Mutations in an antibody Fv directed at a Nocardia jinanensis pentapeptide repeat protein

Target, a pentapeptide repeat-containing protein (possibly a single domain): MLLSGSGLDFTNSDLSGLDLLGAELSEAILTDVKLIGTDLYTAWLTAADIRRADLSGADLRKVQGRGCHAQHAVFHGADL

Starting Fv: VH: QVQLVQSGAELKKPGASVKLSCKASGYTFTDYEMSWVKQATGQGLEWIGEIIIEKLRAYYNEKFKGRATLTADKSTSTAYMELRSLRSEDSAVYFCARDDLPKGFDIWGTGTTVTVSS VL: DIQMTQSPSSLSASVGDRVTITCKASDHLYGLLAWYQQKPGQAPRLLISGASSLQTGVPSRFSGSGTGKDYTLTISSLQPEDFATYYCQQAARRLRTFGGGTKVEIK

Predicted starting complex, target first:
Amino acid sequence: MLLSGSGLDFTNSDLSGLDLLGAELSEAILTDVKLIGTDLYTAWLTAADIRRADLSGADLRKVQGRGCHAQHAVFHGADL
Amino acid sequence: QVQLVQSGAELKKPGASVKLSCKASGYTFTDYEMSWVKQATGQGLEWIGEIIIEKLRAYYNEKFKGRATLTADKSTSTAYMELRSLRSEDSAVYFCARDDLPKGFDIWGTGTTVTVSS
Amino acid sequence: DIQMTQSPSSLSASVGDRVTITCKASDHLYGLLAWYQQKPGQAPRLLISGASSLQTGVPSRFSGSGTGKDYTLTISSLQPEDFATYYCQQAARRLRTFGGGTKVEIK
């Protein structure tokens, strides 16, 4: 299932292990979100806020991340 | 070298379906997404949808959702667009286009003209 | 959805003229804008991606600029082969949208 969360606030949510392939998350607020092992292949993260998010083990290949805020985000073992 | 070859012109009646093909050559088919774009005569360009070839997952412009289906065959490096319940407004040229960096359509097919008339 | 307003819709110009085409988006694109050239009976051709990055094989008289919502394609000295329709396209969102086009005609 394809999720569309553009501009939505997910602060402190746990989205780990989800199928977010190709998801439209531009301008989403993903501060402190857990995205551990999440499938984000080809996801749209234009201007998203991923500060302090945990993206460990996520599939981030081909992500559109122009203008995203990623200070202190964690990417251990993420596929870029 | 790199090219997208599209199937030939189609003449259809209202209510019919059409399935268009787009054969890729000269590059690794699964490395790129494929978009489809409509251009009615004398009109601008409209994005129909895109298929992520690697995963065979498709995303659609809401305007075409429910009528358009994007598929691909990795073994023949061919992408397909099916459009159902055809109307006169669907008369157009339909392009396939390779999606590349920075998310621009860098290679376009030759276009397939679809004419829907009673 | 991001609407793209392109202007002018058409213009007439002479060889050697400087031509400027503008594109305004309803939301910020963060430089994720492309320009295409299309001649009658042909597929569009990518000229510029990322607002200002010229595609291989595109003449240097073409340039792109802009930030935020406002973008410009400039042809510094129009040549006979440049008479065509030009489209902008945003790639900031999954739903790609195009401007309405600018037809550049010979005067």

The site consisted mainly of target loops. Heavy-chain residues met target D19, L21, Y41, T42 and K62, while light-chain residues met target E24, S26, E27, W44, T46, Q64 and R66. Numbering is sequential along each chain. All structures and binding effects were computed, not measured, and may be mistaken.

1. The model suggested that light-chain L32->A with A91->D left affinity higher than in the starting design. Light-chain L32 had packed against target Q64 and R66, which alanine only grazed. In CDR-L3, light-chain A91 had hardly reached target W44 and Q64, whereas aspartate packed on W44 and formed a backbone hydrogen bond with Q64. Less bulk at one position may have allowed a closer fit at the other, but their contributions were not separated. Both mutations were carried forward.

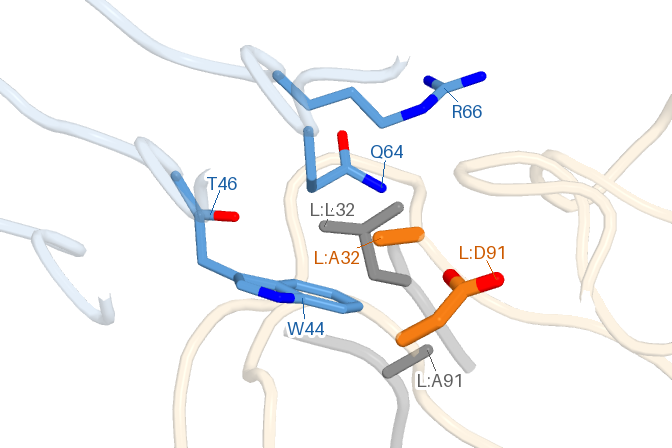
Light-chain L32->A and A91->D beside target W44, T46, Q64 and R66, with old side chains gray, new ones orange and target residues blue. In every panel, a dashed line is a polar contact in that particular model; the text follows the consensus of the predictions, so the two can differ.

2. Given heavy-chain E54->Y and L101->G, predicted binding stayed level with the best design so far. In CDR-H2, tyrosine exchanged a salt bridge with target R61 for packing on target L21 and Y41. In CDR-H3, glycine gave up the leucine's contacts with target T42, W44 and K62, while heavy-chain D100 gained a salt bridge with K62. Gains and losses may have cancelled, and neither mutation was kept.

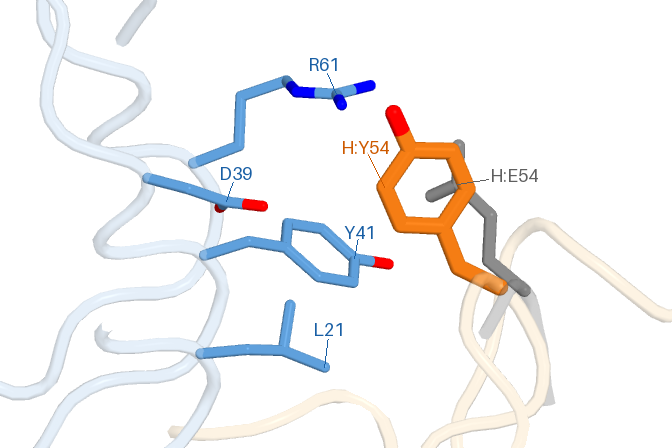
Heavy-chain E54->Y with target L21, D39, Y41 and R61.

3. Introduced together, heavy-chain E54->M and R57->F gave a computed affinity that was essentially conserved. Methionine packed on target Y41 in place of the salt bridge with target R61. Phenylalanine lost the arginine's salt bridge with target D19, but still touched target L21 and reached M1 and L3. Trading these charge pairs for nonpolar contact brought no apparent net benefit, and the pair was not retained.

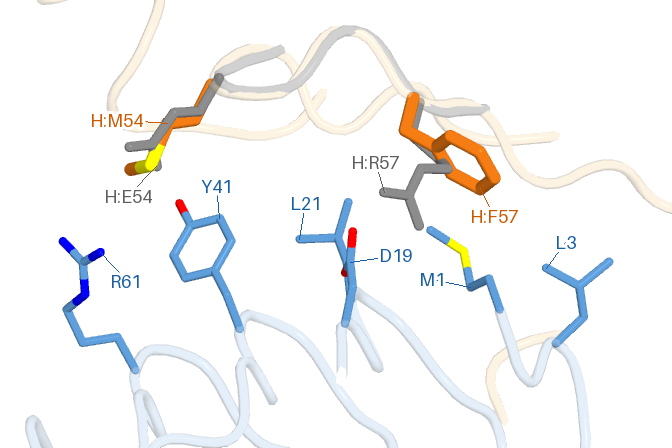
Heavy-chain R57->F and E54->M with target M1, L3, D19, L21, Y41 and R61.

4. With light-chain A92->S, binding was expected to remain about that of the best design so far. The backbone hydrogen bond with target T46 persisted, and the one with target S26 was lost. Either small side chain seemed able to support this main-chain contact, and the added hydroxyl found no partner on the target. Alanine was retained.

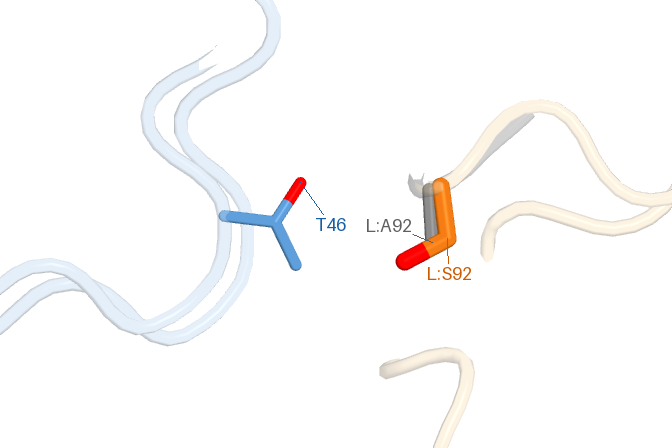
Light-chain A92->S with target T46.

5. Benchmarked against the best design so far, light-chain A32->T ranked lower for predicted binding. Threonine restored packing on target Q64 and R66, much as the original leucine had provided, so more contact here was no advantage. Its branched side chain may have crowded these long polar residues, consistent with the earlier improvement when leucine was among the residues replaced. Alanine stayed.

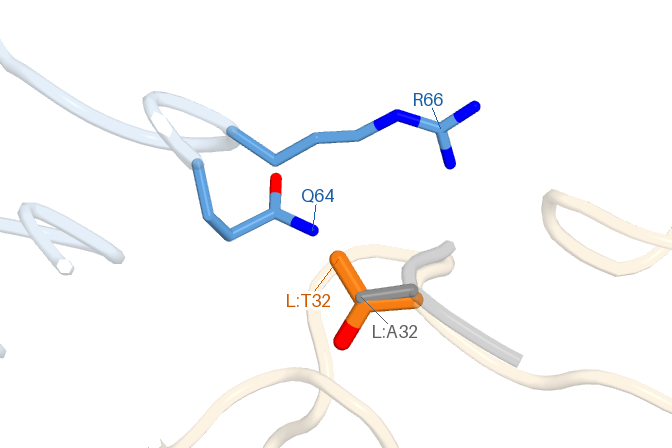
Light-chain A32->T with target Q64 and R66.

6. The model suggested that heavy-chain E54->R raised affinity. Glutamate had paired with target R61. Arginine instead formed salt bridges with target D39 and D59 and packed on target Y41, despite bringing a like charge close to R61. Tyrosine and methionine had also reached Y41 without a gain, although each had a companion mutation, so a positive charge near the aspartates was the likelier benefit. The mutation was carried forward.

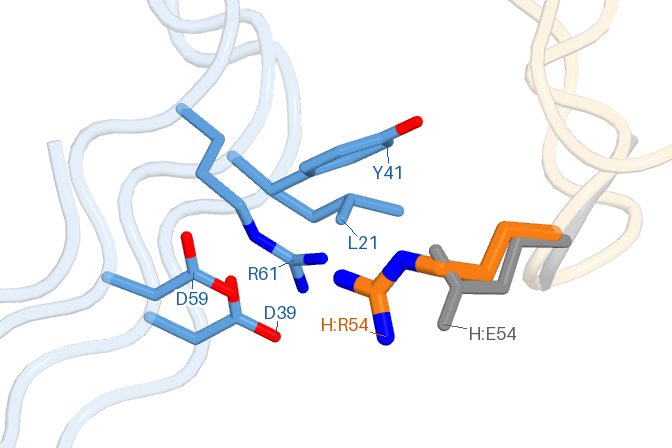
Heavy-chain E54->R with target L21, D39, Y41, D59 and R61.

7. Given heavy-chain E33->Y, predicted binding dropped sharply. This CDR-H1 glutamate had formed a salt bridge with target K62, hydrogen-bonded to target Y41 and packed on target T42. Tyrosine kept only the T42 contact, and heavy-chain L101 also lost touch with K62. A new salt bridge from heavy-chain D100 to that lysine did not compensate, suggesting that a carboxylate was needed specifically at heavy-chain position 33. The variant was discarded.

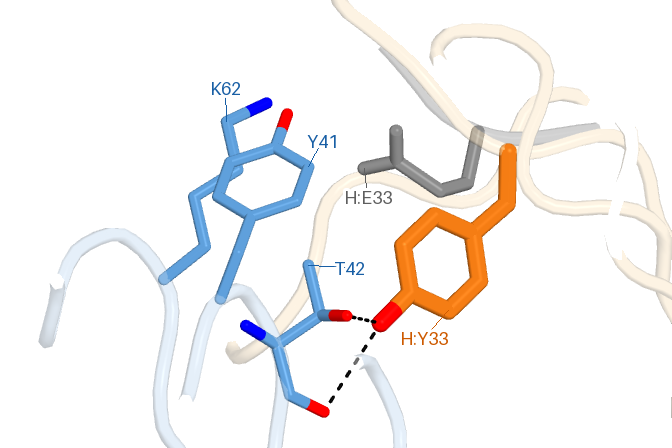
Heavy-chain E33->Y with target Y41, T42 and K62.

8. Light-chain G50->A with A92->P gave a modelled affinity that was severely compromised. Position 50, in CDR-L2, only brushed target R66 before and after. Proline kept the backbone hydrogen bond with target T46 and packed against it, but lost the bond with target S26. Light-chain Y30 lost its contacts with target G67 and its backbone bond with R66. Serine had shed the S26 bond harmlessly, so altered loop geometry was a more plausible cause, though either mutation could have been responsible. Neither was kept.

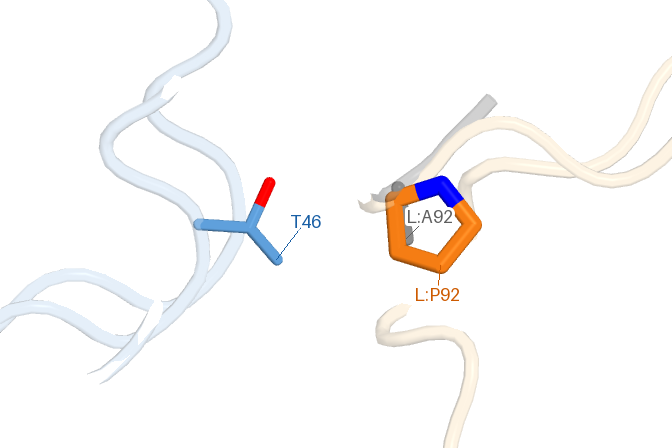
Light-chain A92->P with target T46.

9. With light-chain R94->F, binding was expected to decrease relative to the best design so far. Phenylalanine preserved the packing on target E24 and W44 and the backbone hydrogen bond with E24, and it also reached target L2. However, the ring could not reproduce the arginine's hydrogen bond to the backbone of target G22. Loss of this donor, and of a positive charge near E24, probably outweighed the added packing. Arginine was retained.

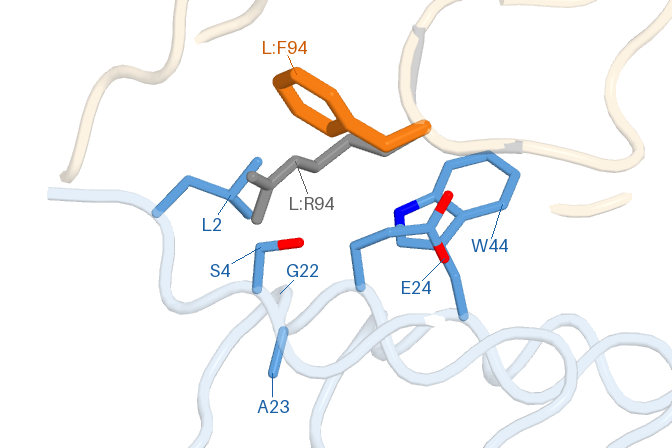
Light-chain R94->F with target L2, S4, G22, A23, E24 and W44.

10. Benchmarked against the best design so far, heavy-chain D99->T ranked higher for predicted binding. Neither residue made steady contact with the target, so the effect was presumably indirect, perhaps through the shape of CDR-H3. Heavy-chain D100 gained a salt bridge with target K62, heavy-chain E33 packed on that lysine, and heavy-chain I52 reached target T42. Meanwhile, heavy-chain E33 lost its hydrogen bond with target Y41, and heavy-chain R54 its salt bridge with target D39. The D100 bridge had appeared before without a gain and could not be assumed to explain this one. The mutation was carried forward.

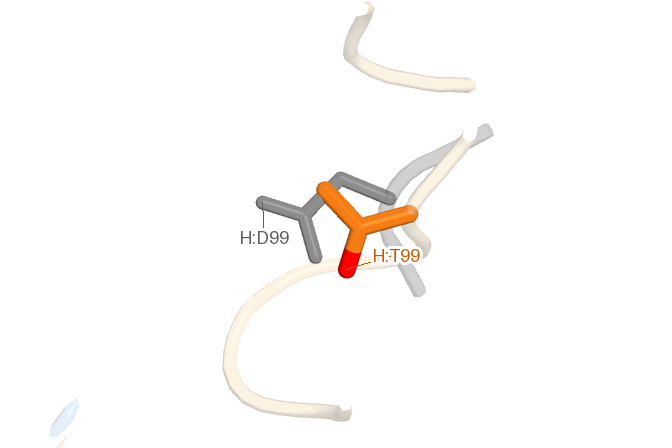
Heavy-chain D99->T, with no target residue close enough to be drawn.

11. The model suggested that heavy-chain D100->W lowered affinity. Tryptophan packed against target K62 in place of the aspartate's salt bridge, and heavy-chain P102 lost contact with target V63. The lysine appeared better served by an opposite charge than by a large ring, as at heavy-chain position 33. Aspartate stayed.

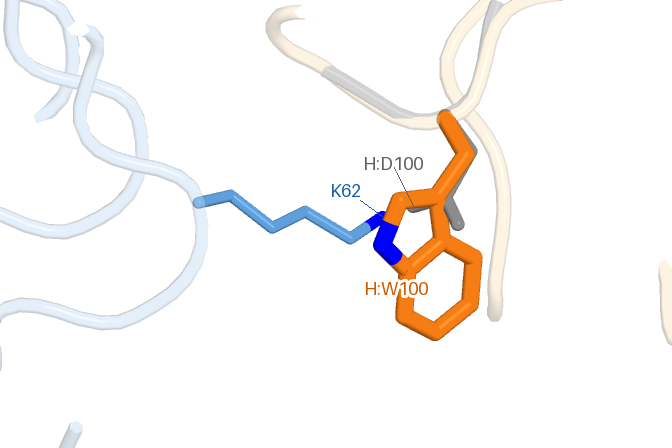
Heavy-chain D100->W with target K62.

12. Given light-chain D27->P, predicted binding stayed about level. The CDR-L1 aspartate had lain close to the like-charged target E27, whereas proline made no steady contact. Any repulsion may have been weak at this edge of the interface, or its relief offset by the stiffer backbone. The mutation was not adopted.

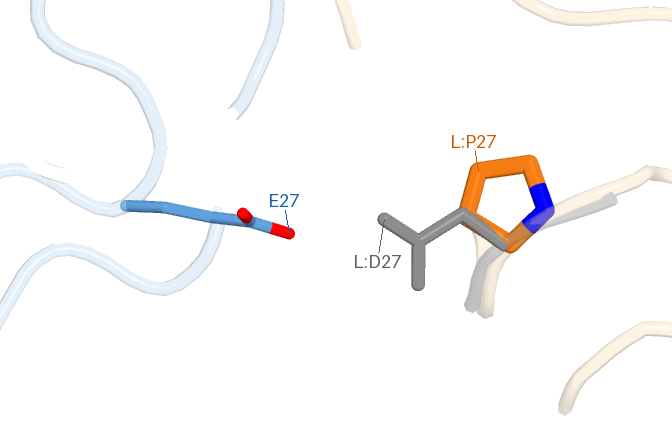
Light-chain D27->P with target E27.

13. Introduced into CDR-H3, heavy-chain P102->L gave a reduced computed affinity. Proline had packed on target K62, V63 and Q64, but leucine held none of these contacts. Heavy-chain D100 also lost its salt bridge with K62, heavy-chain E33 its packing on K62, and heavy-chain L101 its contact with target T42. The proline ring probably both fitted this surface and positioned its neighbors, and it was retained.

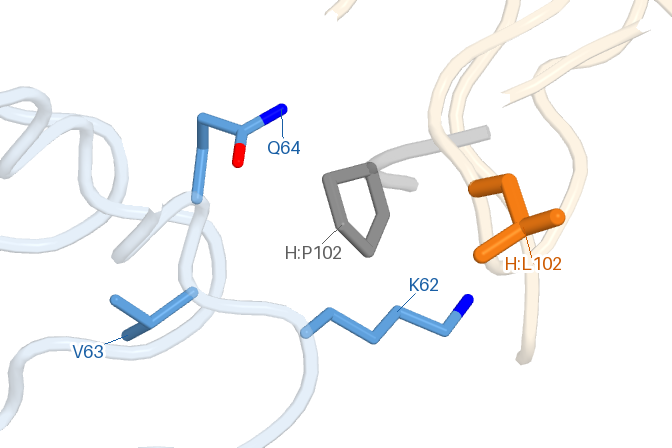
Heavy-chain P102->L with target K62, V63 and Q64.

14. With light-chain R96->L, binding was expected to fall below that of the best design so far. Both residues packed on target W44, although only arginine could offer a cation to the indole ring. The heavy chain also shifted, gaining hydrogen bonds with target Y41 and T42 but losing the salt bridge between its D100 and target K62. The arginine may therefore have helped to organize the adjacent heavy-chain loops as well. Leucine was not kept.

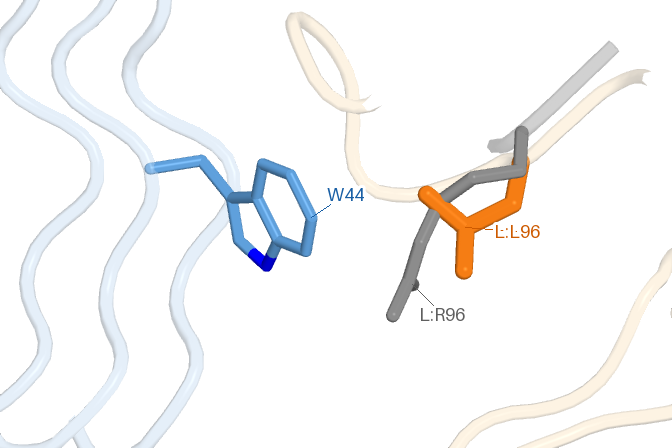
Light-chain R96->L with target W44.

15. Benchmarked against the best design so far, light-chain G31->A ranked about equally for predicted binding. Both residues made only glancing contact with target R66, and nothing else changed at the interface. There seemed to be room for a methyl group but little for it to engage, and glycine stayed.

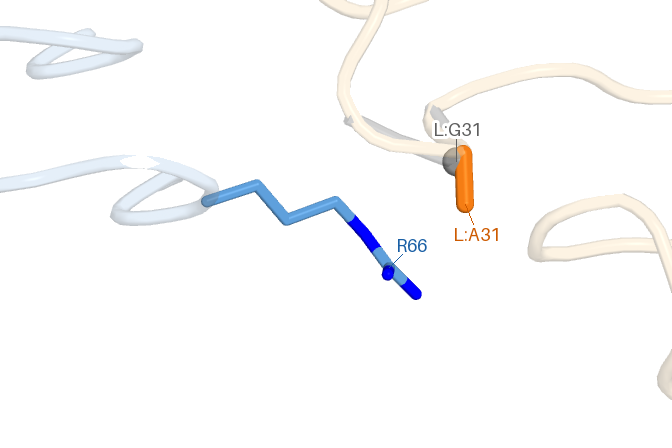
Light-chain G31->A with target R66.

16. The model suggested that heavy-chain Y32->R with I52->T left affinity lower than before. Tyrosine had scarcely touched target K62, and arginine placed a like charge beside it. The smaller, more polar threonine kept the isoleucine's contact with target L21 but lost Y41 and T42. Heavy-chain D100 again lost its salt bridge with K62. Repulsion and reduced packing were both plausible causes and could not be separated. The pair was discarded.

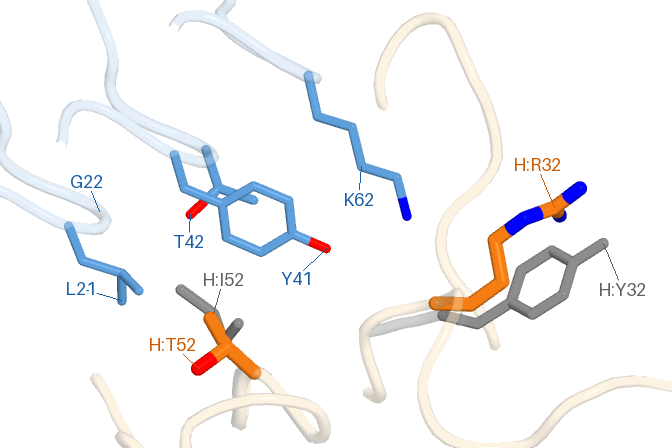
Heavy-chain I52->T and Y32->R with target L21, G22, Y41, T42 and K62.

17. Given light-chain R94->N, predicted binding dropped steeply. Like phenylalanine, asparagine retained the contacts with target E24 and W44 but lost the hydrogen bond to the backbone of target G22. Heavy-chain Y59 also lost its bond to the backbone of target L21. Asparagine can donate hydrogen bonds but was probably too short to reach G22, and it offered neither the arginine's charge nor the phenylalanine's bulk. Arginine was retained.

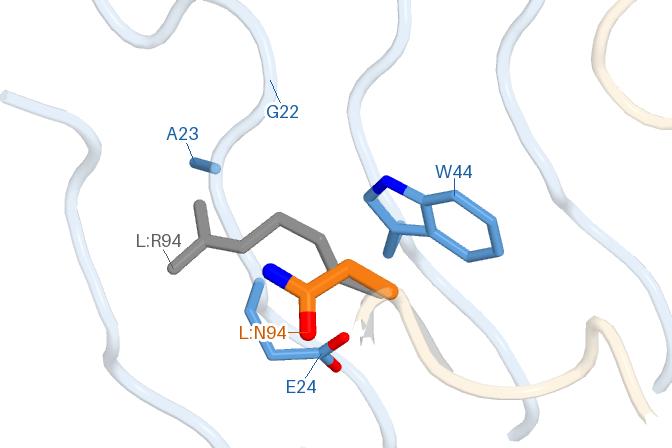
Light-chain R94->N with target G22, A23, E24 and W44.

The best design overall combined light-chain L32->A and A91->D with heavy-chain E54->R and D99->T. Its predicted binding was far better than that of the starting design, and its interface was modelled with confidence.

Final Fv: VH: QVQLVQSGAELKKPGASVKLSCKASGYTFTDYEMSWVKQATGQGLEWIGEIIIRKLRAYYNEKFKGRATLTADKSTSTAYMELRSLRSEDSAVYFCARTDLPKGFDIWGTGTTVTVSS VL: DIQMTQSPSSLSASVGDRVTITCKASDHLYGALAWYQQKPGQAPRLLISGASSLQTGVPSRFSGSGTGKDYTLTISSLQPEDFATYYCQQDARRLRTFGGGTKVEIK

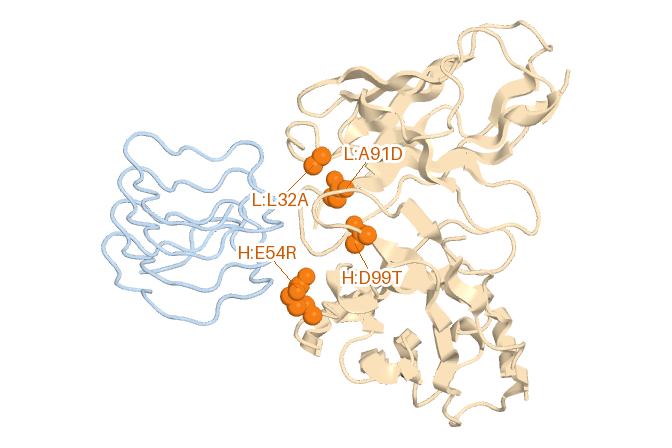
The final complex, with the target pale blue, the binder pale orange and side chains that differ from the start shown as orange spheres.

The predictions favored surrounding target K62 with acidic side chains at heavy-chain 33 and 100, supported by proline at heavy-chain 102. On the light chain, they favored arginine at 94, reaching the backbone of target G22 and lying against target E24 and W44, and a second arginine at 96 against W44. Arginine was also preferred at heavy-chain 54, although in the final model it hydrogen-bonded to and packed on target Y41 instead of bridging the aspartates. Threonine was preferred to aspartate at heavy-chain 99, without direct contact.

Near target Q64 and R66, the predictions favored alanine at light-chain 32 together with aspartate at light-chain 91, while alanine or serine suited light-chain 92 beside target T46. The substitutions to avoid were aromatic rings in place of the acids at target K62, replacement of light-chain R94, R96 or heavy-chain P102, and added bulk at light-chain 32. On the weaker evidence of paired mutations, the predictions also disfavored a positive charge near target K62, a smaller polar residue in place of heavy-chain I52, and light-chain proline 92 combined with alanine 50.